The starting design is a nanobody set against a DUF4440 domain-containing protein from Microbacterium testaceum.

Target sequence: MDTEAAWAAERALLRPDVRHDETALRTLLAPDFREFGQSGRAYDRNQMIAALLVSPGEDVPIHLSEQTTLPLGPDTVLLTYLLSHDGRLSRRSSVWRCADGEPRLVFHQGTSVGG

Starting binder sequence: EVQLLESGGGLVQAGDSLRLSCAASGRTSSSGAMGWFRQAPGKEREFVAAIGKITGLTYYADSVKGRFTISRDNAKNTVYLQMNSLKPEDTAIYYCAAGTKVGGSRLRRQESYDYWGQGTQVTVSS

Co-folded model of the target and the binder:
Amino acid sequence: MDTEAAWAAERALLRPDVRHDETALRTLLAPDFREFGQSGRAYDRNQMIAALLVSPGEDVPIHLSEQTTLPLGPDTVLLTYLLSHDGRLSRRSSVWRCADGEPRLVFHQGTSVGG
Amino acid sequence: EVQLLESGGGLVQAGDSLRLSCAASGRTSSSGAMGWFRQAPGKEREFVAAIGKITGLTYYADSVKGRFTISRDNAKNTVYLQMNSLKPEDTAIYYCAAGTKVGGSRLRRQESYDYWGQGTQVTVSS
């Protein structure tokens, strides 16, 4: 299991240059990707890419804390962390499949903290 | 097509440092990786170092860990190999390679790379 690659890929998806790059997004997001957003909206891969490509590229500080890594199988890992974005807190969970050393995001969910 | 241009090779003495550069041009992928391989006379081409373009993770052959550092400049689409504490056994033609793989241990394999430079000679005298 290449958990270092999963964390590096998770951090890459938080970068504006990656979030506005369709080729990079299709490389990192699994074909069966699902996300439940903080608003309760559900996204598949195409819906998430479309949303990201039109979103504003904000130069806002981002900080991760409380990172936890839980192996779920030989090529699958659950990542959890607390994300601070523009002073707003959310708890994040991501399931990465790292078959053949290539990390693919299978699932992501964000939950607002407070507010 | 991607074109890779290595530079910075030369003749140095043992213990010296040298910095190789590899500039990529043409249709490049933001998700791919770049790496360095080397081939000494009479030996097979071997992995030296690689860096994932998206992840920024670095990988090194055991024989160069602690002495060589790979880095990248995204704005210039260029990867660098800083080679410190050079030894005569580092003498080889150094090849830059580029591919579409994101990361992981597969970046150590030649088969993960689709494009190759012409090579630059590094010679380390005792």
């Amino acid at each position: 299991m290449d958990t270092e690659a999963a964390w590096a890929a998770e951090r890459a998806l938080l970068r504006p240059d990656v979030r506005h790059d369709e080729t990079a997004l299709r490389t990192l997001l699994a074909p069966d990707f699902r996300e439940f957003g903080q608003s309760g909206r559900a996204y598949d891969r195409n819906q998430m890419i479309a949303a990201l490509l039109v979103s504003p590229g904000e130069d806002v500080p981002i900080h991760l804390s409380e990172q936890t890594t839980l192996p779920l199988g030989p090529d699958t890992v659950l990542l959890t962390y607390l994300l601070s974005h523009d002073g707003r807190l959310s708890r994040r969970s991501s399931v990465w499949r790292c078959a053949d050393g290539e990390p693919r995001l299978v699932f992501h969910q964000g939950t607002s903290v407070g507010g | 097509e991607v074109q890779l241009l290595e530079s910075g090779g030369g003749l140095v003495q043992a213990g010296d440092s040298l910095r190789l550069s590899c500039a990529a041009s043409g249709r490049t992928s933001s998700s791919g990786a770049m790496g360095w391989f080397r081939q000494a006379p009479g030996k097979e081409r071997e992995f030296v170092a690689a860096i994932g373009k998206i992840t920024g993770l670095t990988y090194y052959a055991d024989s160069v860990k602690g002495r060589f550092t790979i880095s990248r400049d995204n704005a210039k689409n260029t990867v660098y190999l800083q080679m410190n504490s050079l030894k005569p056994e580092d003498t080889a033609i150094y090849y830059c390679a580029a591919g579409t793989k994101v990361g992981g241990s597969r970046l150590r394999r030649q088969e993960s790379y689709d494009y190759w430079g012409q090579g630059t000679q590094v010679t380390v005298s005792s």

All structures and binding effects here are computed predictions, not experimental results. Residues are numbered sequentially along each chain, not by an antibody scheme.

In the binder's CDR1 loop, S30 and S31 hydrogen-bond to target D21 and T27, respectively. In CDR2, I54 rests against target A24 and L28 and has a backbone hydrogen bond to target R15, while binder T55 and L57 cover the target helix bearing E4, A5, A8 and A9. In CDR3, K101, V102 and R106 meet the target loop around D100 and E102.

Q: How does binding shift, if at all, with the T55V variant?

A: It is predicted to shift downward. Binder T55 lies against target A8 and A9, whereas the valine variant cannot be placed reliably. Valine is similar in size but lacks the hydroxyl, so that group may matter, though the contacts do not show how.

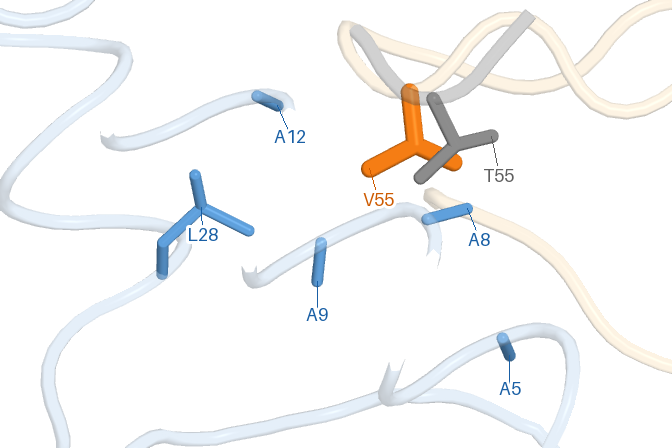
T55V near target A8 and A9, with the old side chain gray, the new one orange and target residues blue. Dashes in these pictures mark polar contacts in a single prediction; only those that persist from model to model count as bonds in the text.

Q: Should G52K bind worse than the best design so far?

A: No, it is predicted to bind far better, and it is carried forward. Glycine at this CDR2 position has no lasting target contact, while lysine forms a salt bridge with target E102. That charge pairing apparently outweighs binder V102 losing its contact with target T27 and its backbone hydrogen bond to target E102.

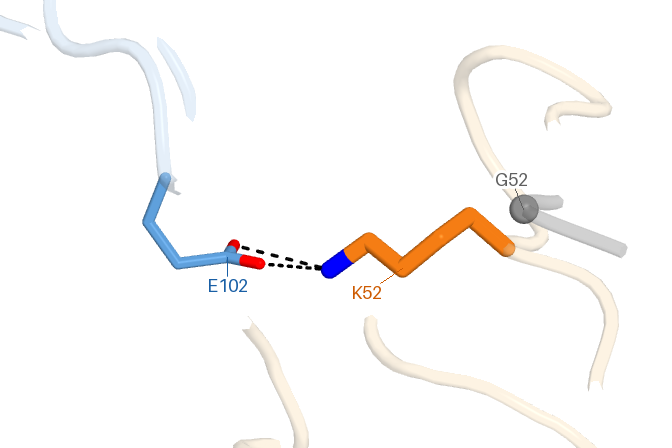
G52K beside target E102.

Q: Should I prioritize G104K when choosing which binders to make?

A: Yes, predicted binding rises, and the replacement is kept. In CDR3, G104 offers a backbone hydrogen bond to target E102. Lysine makes a salt bridge with target D2, touches target G101 and bonds backbone to backbone with target D100. Its positive charge likely suits this acidic patch.

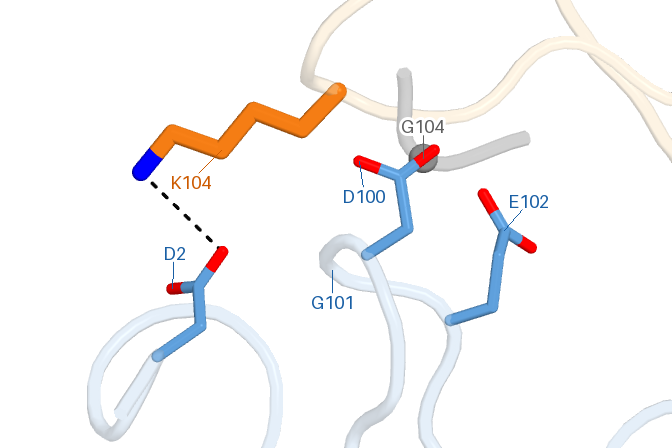
G104K among target D2, D100, G101 and E102.

Q: Which way, if either, does I54R move binding?

A: Sharply downward, in the prediction. Binder I54 now nestles against target A24, T27 and L28, with its backbone bonded to target R15. With arginine, no dependable binding arrangement emerges. A charged group is probably a poor match for this largely nonpolar surface.

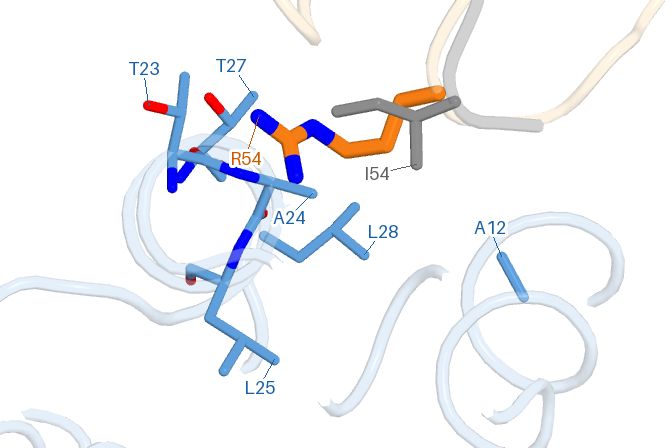
I54R laid onto the earlier design's pose, near target A24, T27 and L28.

Q: Would K52S bind less well than the best design so far?

A: Yes, it is expected to bind worse, so binder K52 stays. Serine gives up the salt bridge to target E102 and finds no stable contact instead. Like the original glycine, it is short and uncharged, suggesting that lysine's reach and charge are what help.

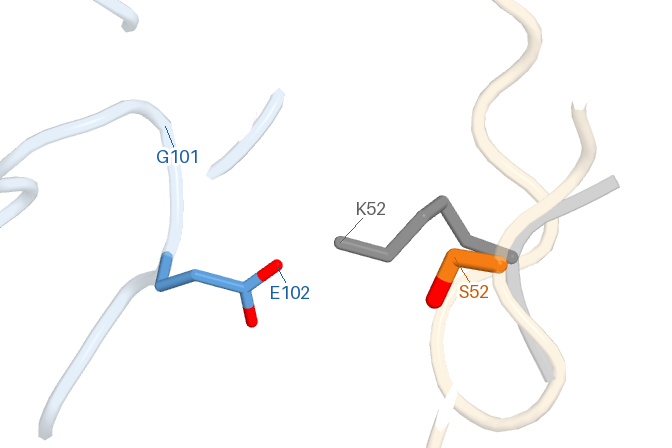
K52S near target G101 and E102.

Q: Does G103S deserve priority?

A: Yes, modelled binding rises, and it joins G52K and G104K in the best design so far. Glycine at this CDR3 position only grazes target D100 and E102. Serine sits against both and hydrogen-bonds to D100, so a small polar side chain seems to fit this acidic loop well.

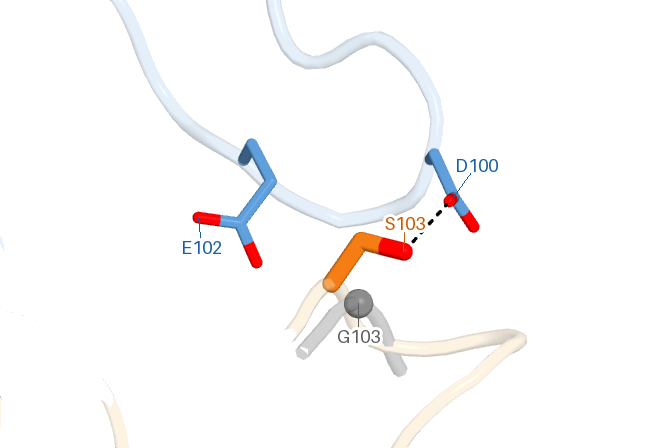
G103S beside target D100 and E102.

Q: Can you tell me how binding responds to L57K?

A: It is predicted to fall steeply. Binder L57 lies along target E4, A5 and A8, and lysine trades that packing for a salt bridge with target D2. Although CDR1 gains contacts, binder I54 loses its hold on target R15, A24 and T27. The new charge pair apparently cannot repay the disruption to CDR2.

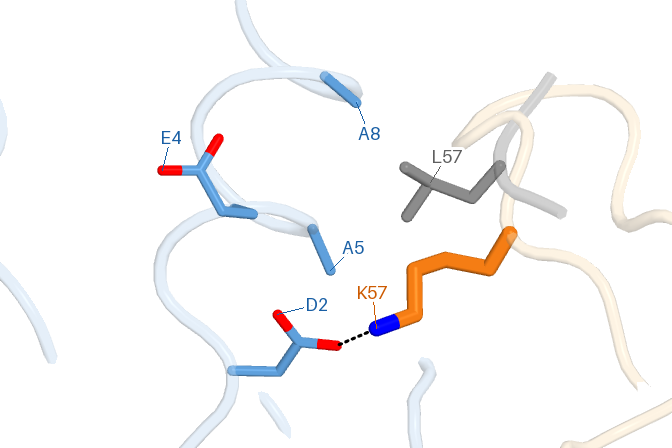
L57K with target D2, E4, A5 and A8.

Q: In deciding what to keep, should we expect S29N to bind worse?

A: No, it is predicted to bind about the same, and the best design so far keeps S29. Serine and asparagine at this CDR1 position both merely brush target T23, so the larger side chain appears to add nothing.

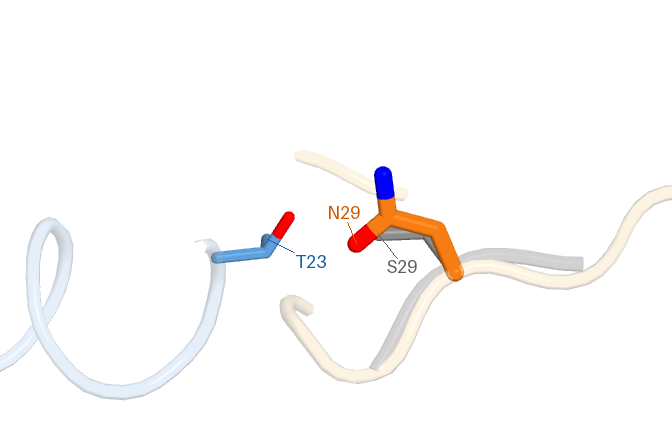
S29N near target T23.

Q: Should R109I be high on the list to make?

A: No, computed binding falls a long way. R109, in the binder's CDR3, has no persistent target contact, yet the isoleucine variant cannot be positioned with confidence. The contacts do not explain this; the arginine might support the loop's shape or a favorable overall charge.

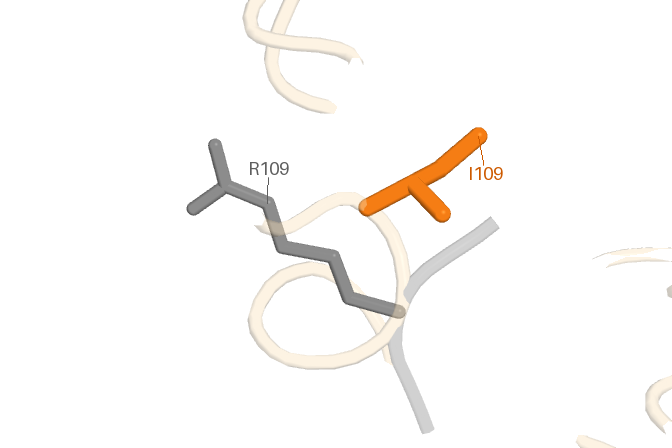
R109I, with no target residue close enough to be drawn.

Q: What shift in binding, if any, comes with I54E?

A: A large downward shift is predicted. The binder adopts a different pose, in which glutamate hydrogen-bonds to target T27 but lacks isoleucine's nonpolar packing and backbone bond to target R15. Both charges have now fared badly here, which points to a need for a hydrophobic side chain.

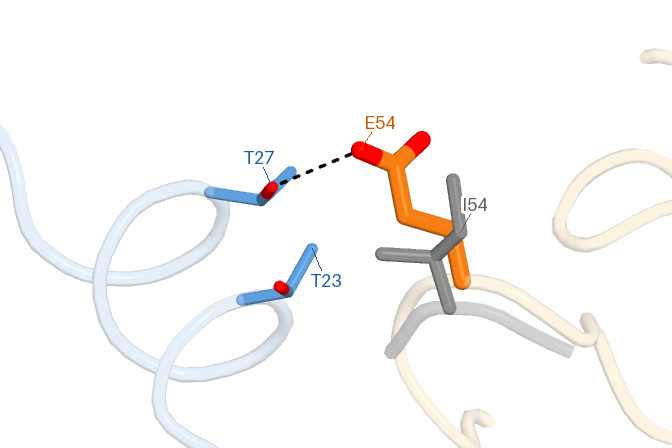
I54E near target T23 and T27, with the old binder laid onto the new pose.

Q: Is T55K likely to trail the best design so far?

A: Yes, its predicted binding is far worse. Binder T55 fits against target A8 and A9, but with lysine the binder's placement becomes uncertain. A long, charged side chain may be hard to accommodate against these alanines, and the valine result suggests that compactness alone is not enough.

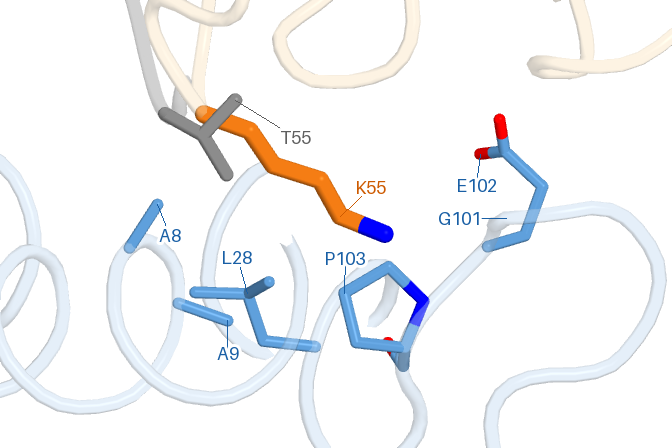
T55K laid onto the earlier design's pose, near target A8, A9, L28 and E102.

Q: Would you prioritize S29G?

A: No, predicted binding falls. The faint contact of binder S29 with target T23 disappears, and neighboring binder S30 exchanges its hydrogen bond to target D21 for contacts with target T23 and A24. Since asparagine is tolerated here, glycine's flexibility may be what unsettles CDR1.

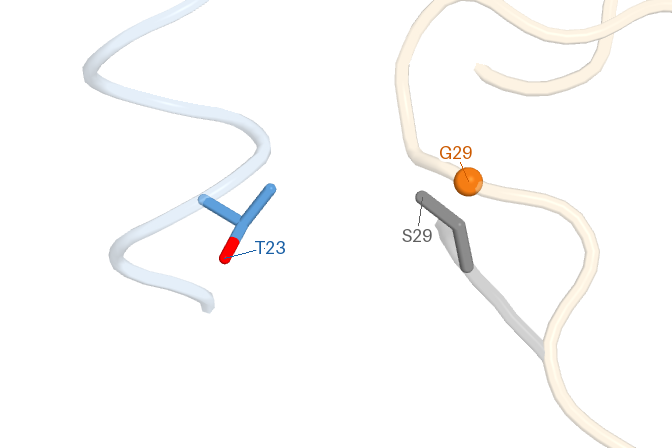
S29G near target T23.

Q: How does binding change, if at all, with S30N?

A: It moves downward in the prediction. Asparagine keeps serine's hydrogen bond to target D21 and also presses against that residue, while binder K104 gains packing with target D2. These added contacts do not account for the decline.

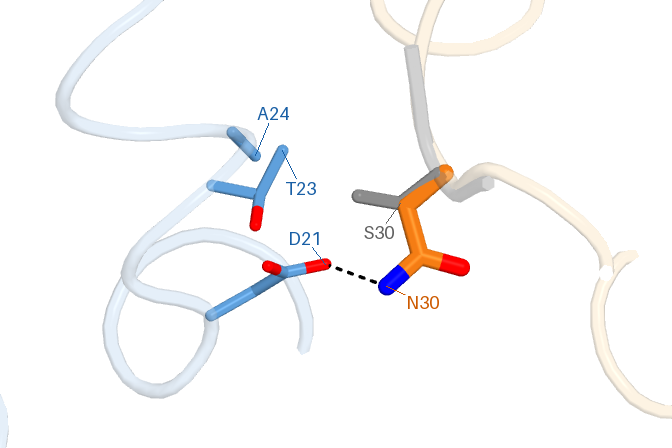
S30N with target D21, T23 and A24.

Q: Should L57R bind worse than the best design so far?

A: Yes, it is expected to bind much worse. Like lysine, arginine leaves target E4, A5 and A8 for a salt bridge with target D2. CDR1 gains hydrogen bonds, but binder I54 again loses target R15, A24 and T27. The repetition suggests that leucine's packing helps seat CDR2 as a whole.

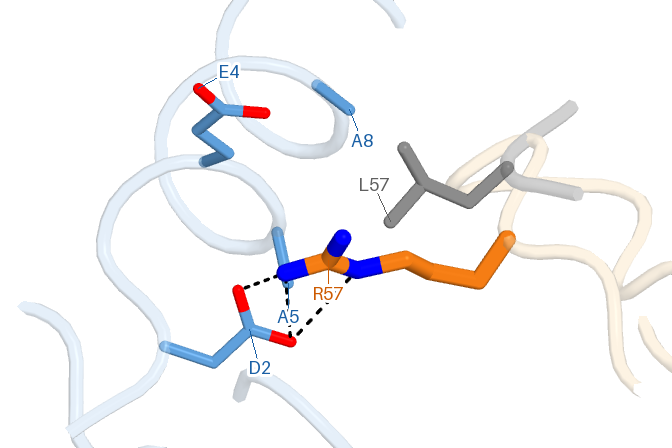
L57R with target D2, E4, A5 and A8.

Q: Is S30G one to prioritize?

A: No, modelled binding drops. Glycine loses the hydrogen bond from binder S30 to target D21 and only skims target T23. Taken with S30N, this suggests the position favors a side chain that is both small and able to hydrogen-bond.

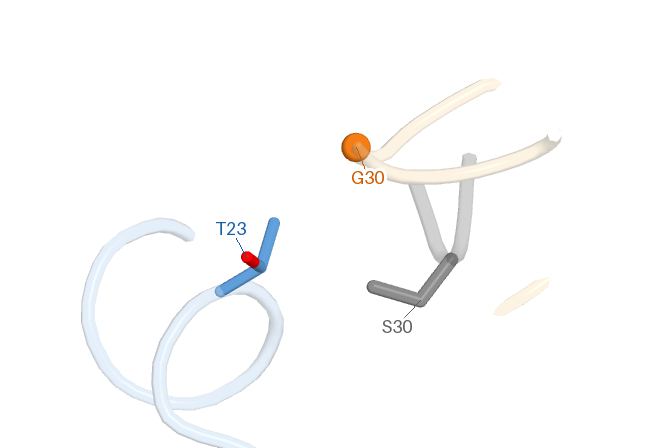
S30G near target T23, with the old binder laid onto the new pose.

Q: Does V102R shift binding, and in which direction?

A: It is predicted to shift far downward. Binder V102 makes only glancing contact with target E102, and arginine does little more with target T27 and E102. Nearby, binder S103 loses its packing against target E102, and binder K104 loses its backbone bond to target D100 and contact with target G101. The bulkier residue probably disturbs how CDR3 sits.

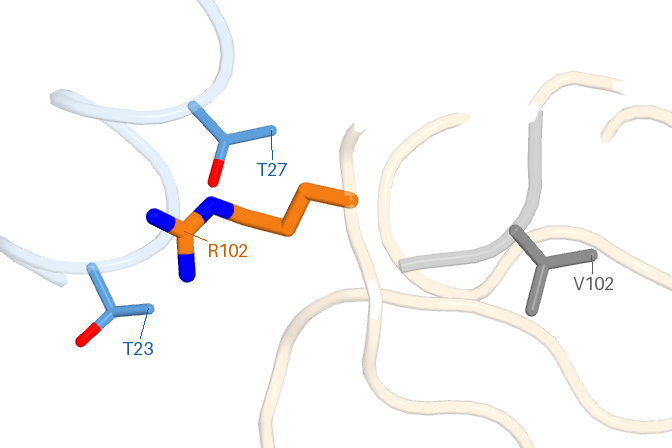
V102R near target T23 and T27, with the old binder laid onto the new pose.

The best design overall combines G52K, G103S and G104K. It is predicted to bind far better than the starting design, with a confidently modelled interface.

Final binder sequence: EVQLLESGGGLVQAGDSLRLSCAASGRTSSSGAMGWFRQAPGKEREFVAAIKKITGLTYYADSVKGRFTISRDNAKNTVYLQMNSLKPEDTAIYYCAAGTKVSKSRLRRQESYDYWGQGTQVTVSS

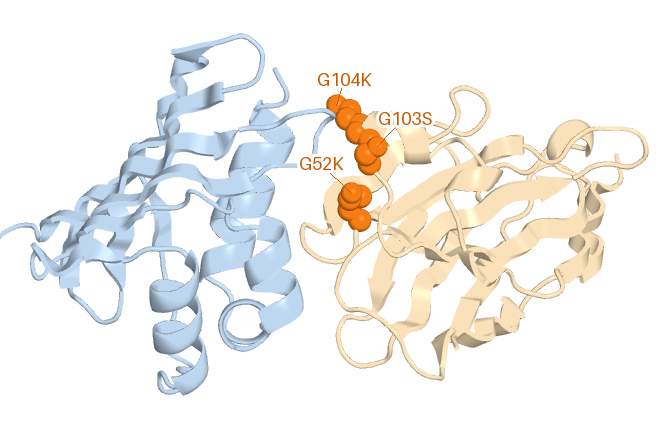
The whole final complex, with the target pale blue, the binder pale orange and side chains that differ from the start as orange spheres.

The predictions favor a binder that meets this target's acidic loop residues with well-placed charges and hydrogen bonds. Binder K52 pairs with target E102 and binder K104 with target D2, while binder S103 and S105 hydrogen-bond to target D100. Each retained replacement puts a side chain where a glycine stood.

Against the target's helices, the predictions favor uncharged binder residues: hydrophobic I54 and L57, threonine at 55, and serine at 30 for its bond to nearby target D21. They disfavor charge at binder positions 54, 55 and 57, even where a salt bridge forms, along with valine at 55, glycine at 29 or 30, asparagine at 30 and arginine at 102. They also favor keeping binder R109 over isoleucine, despite its lack of steady contact with the target.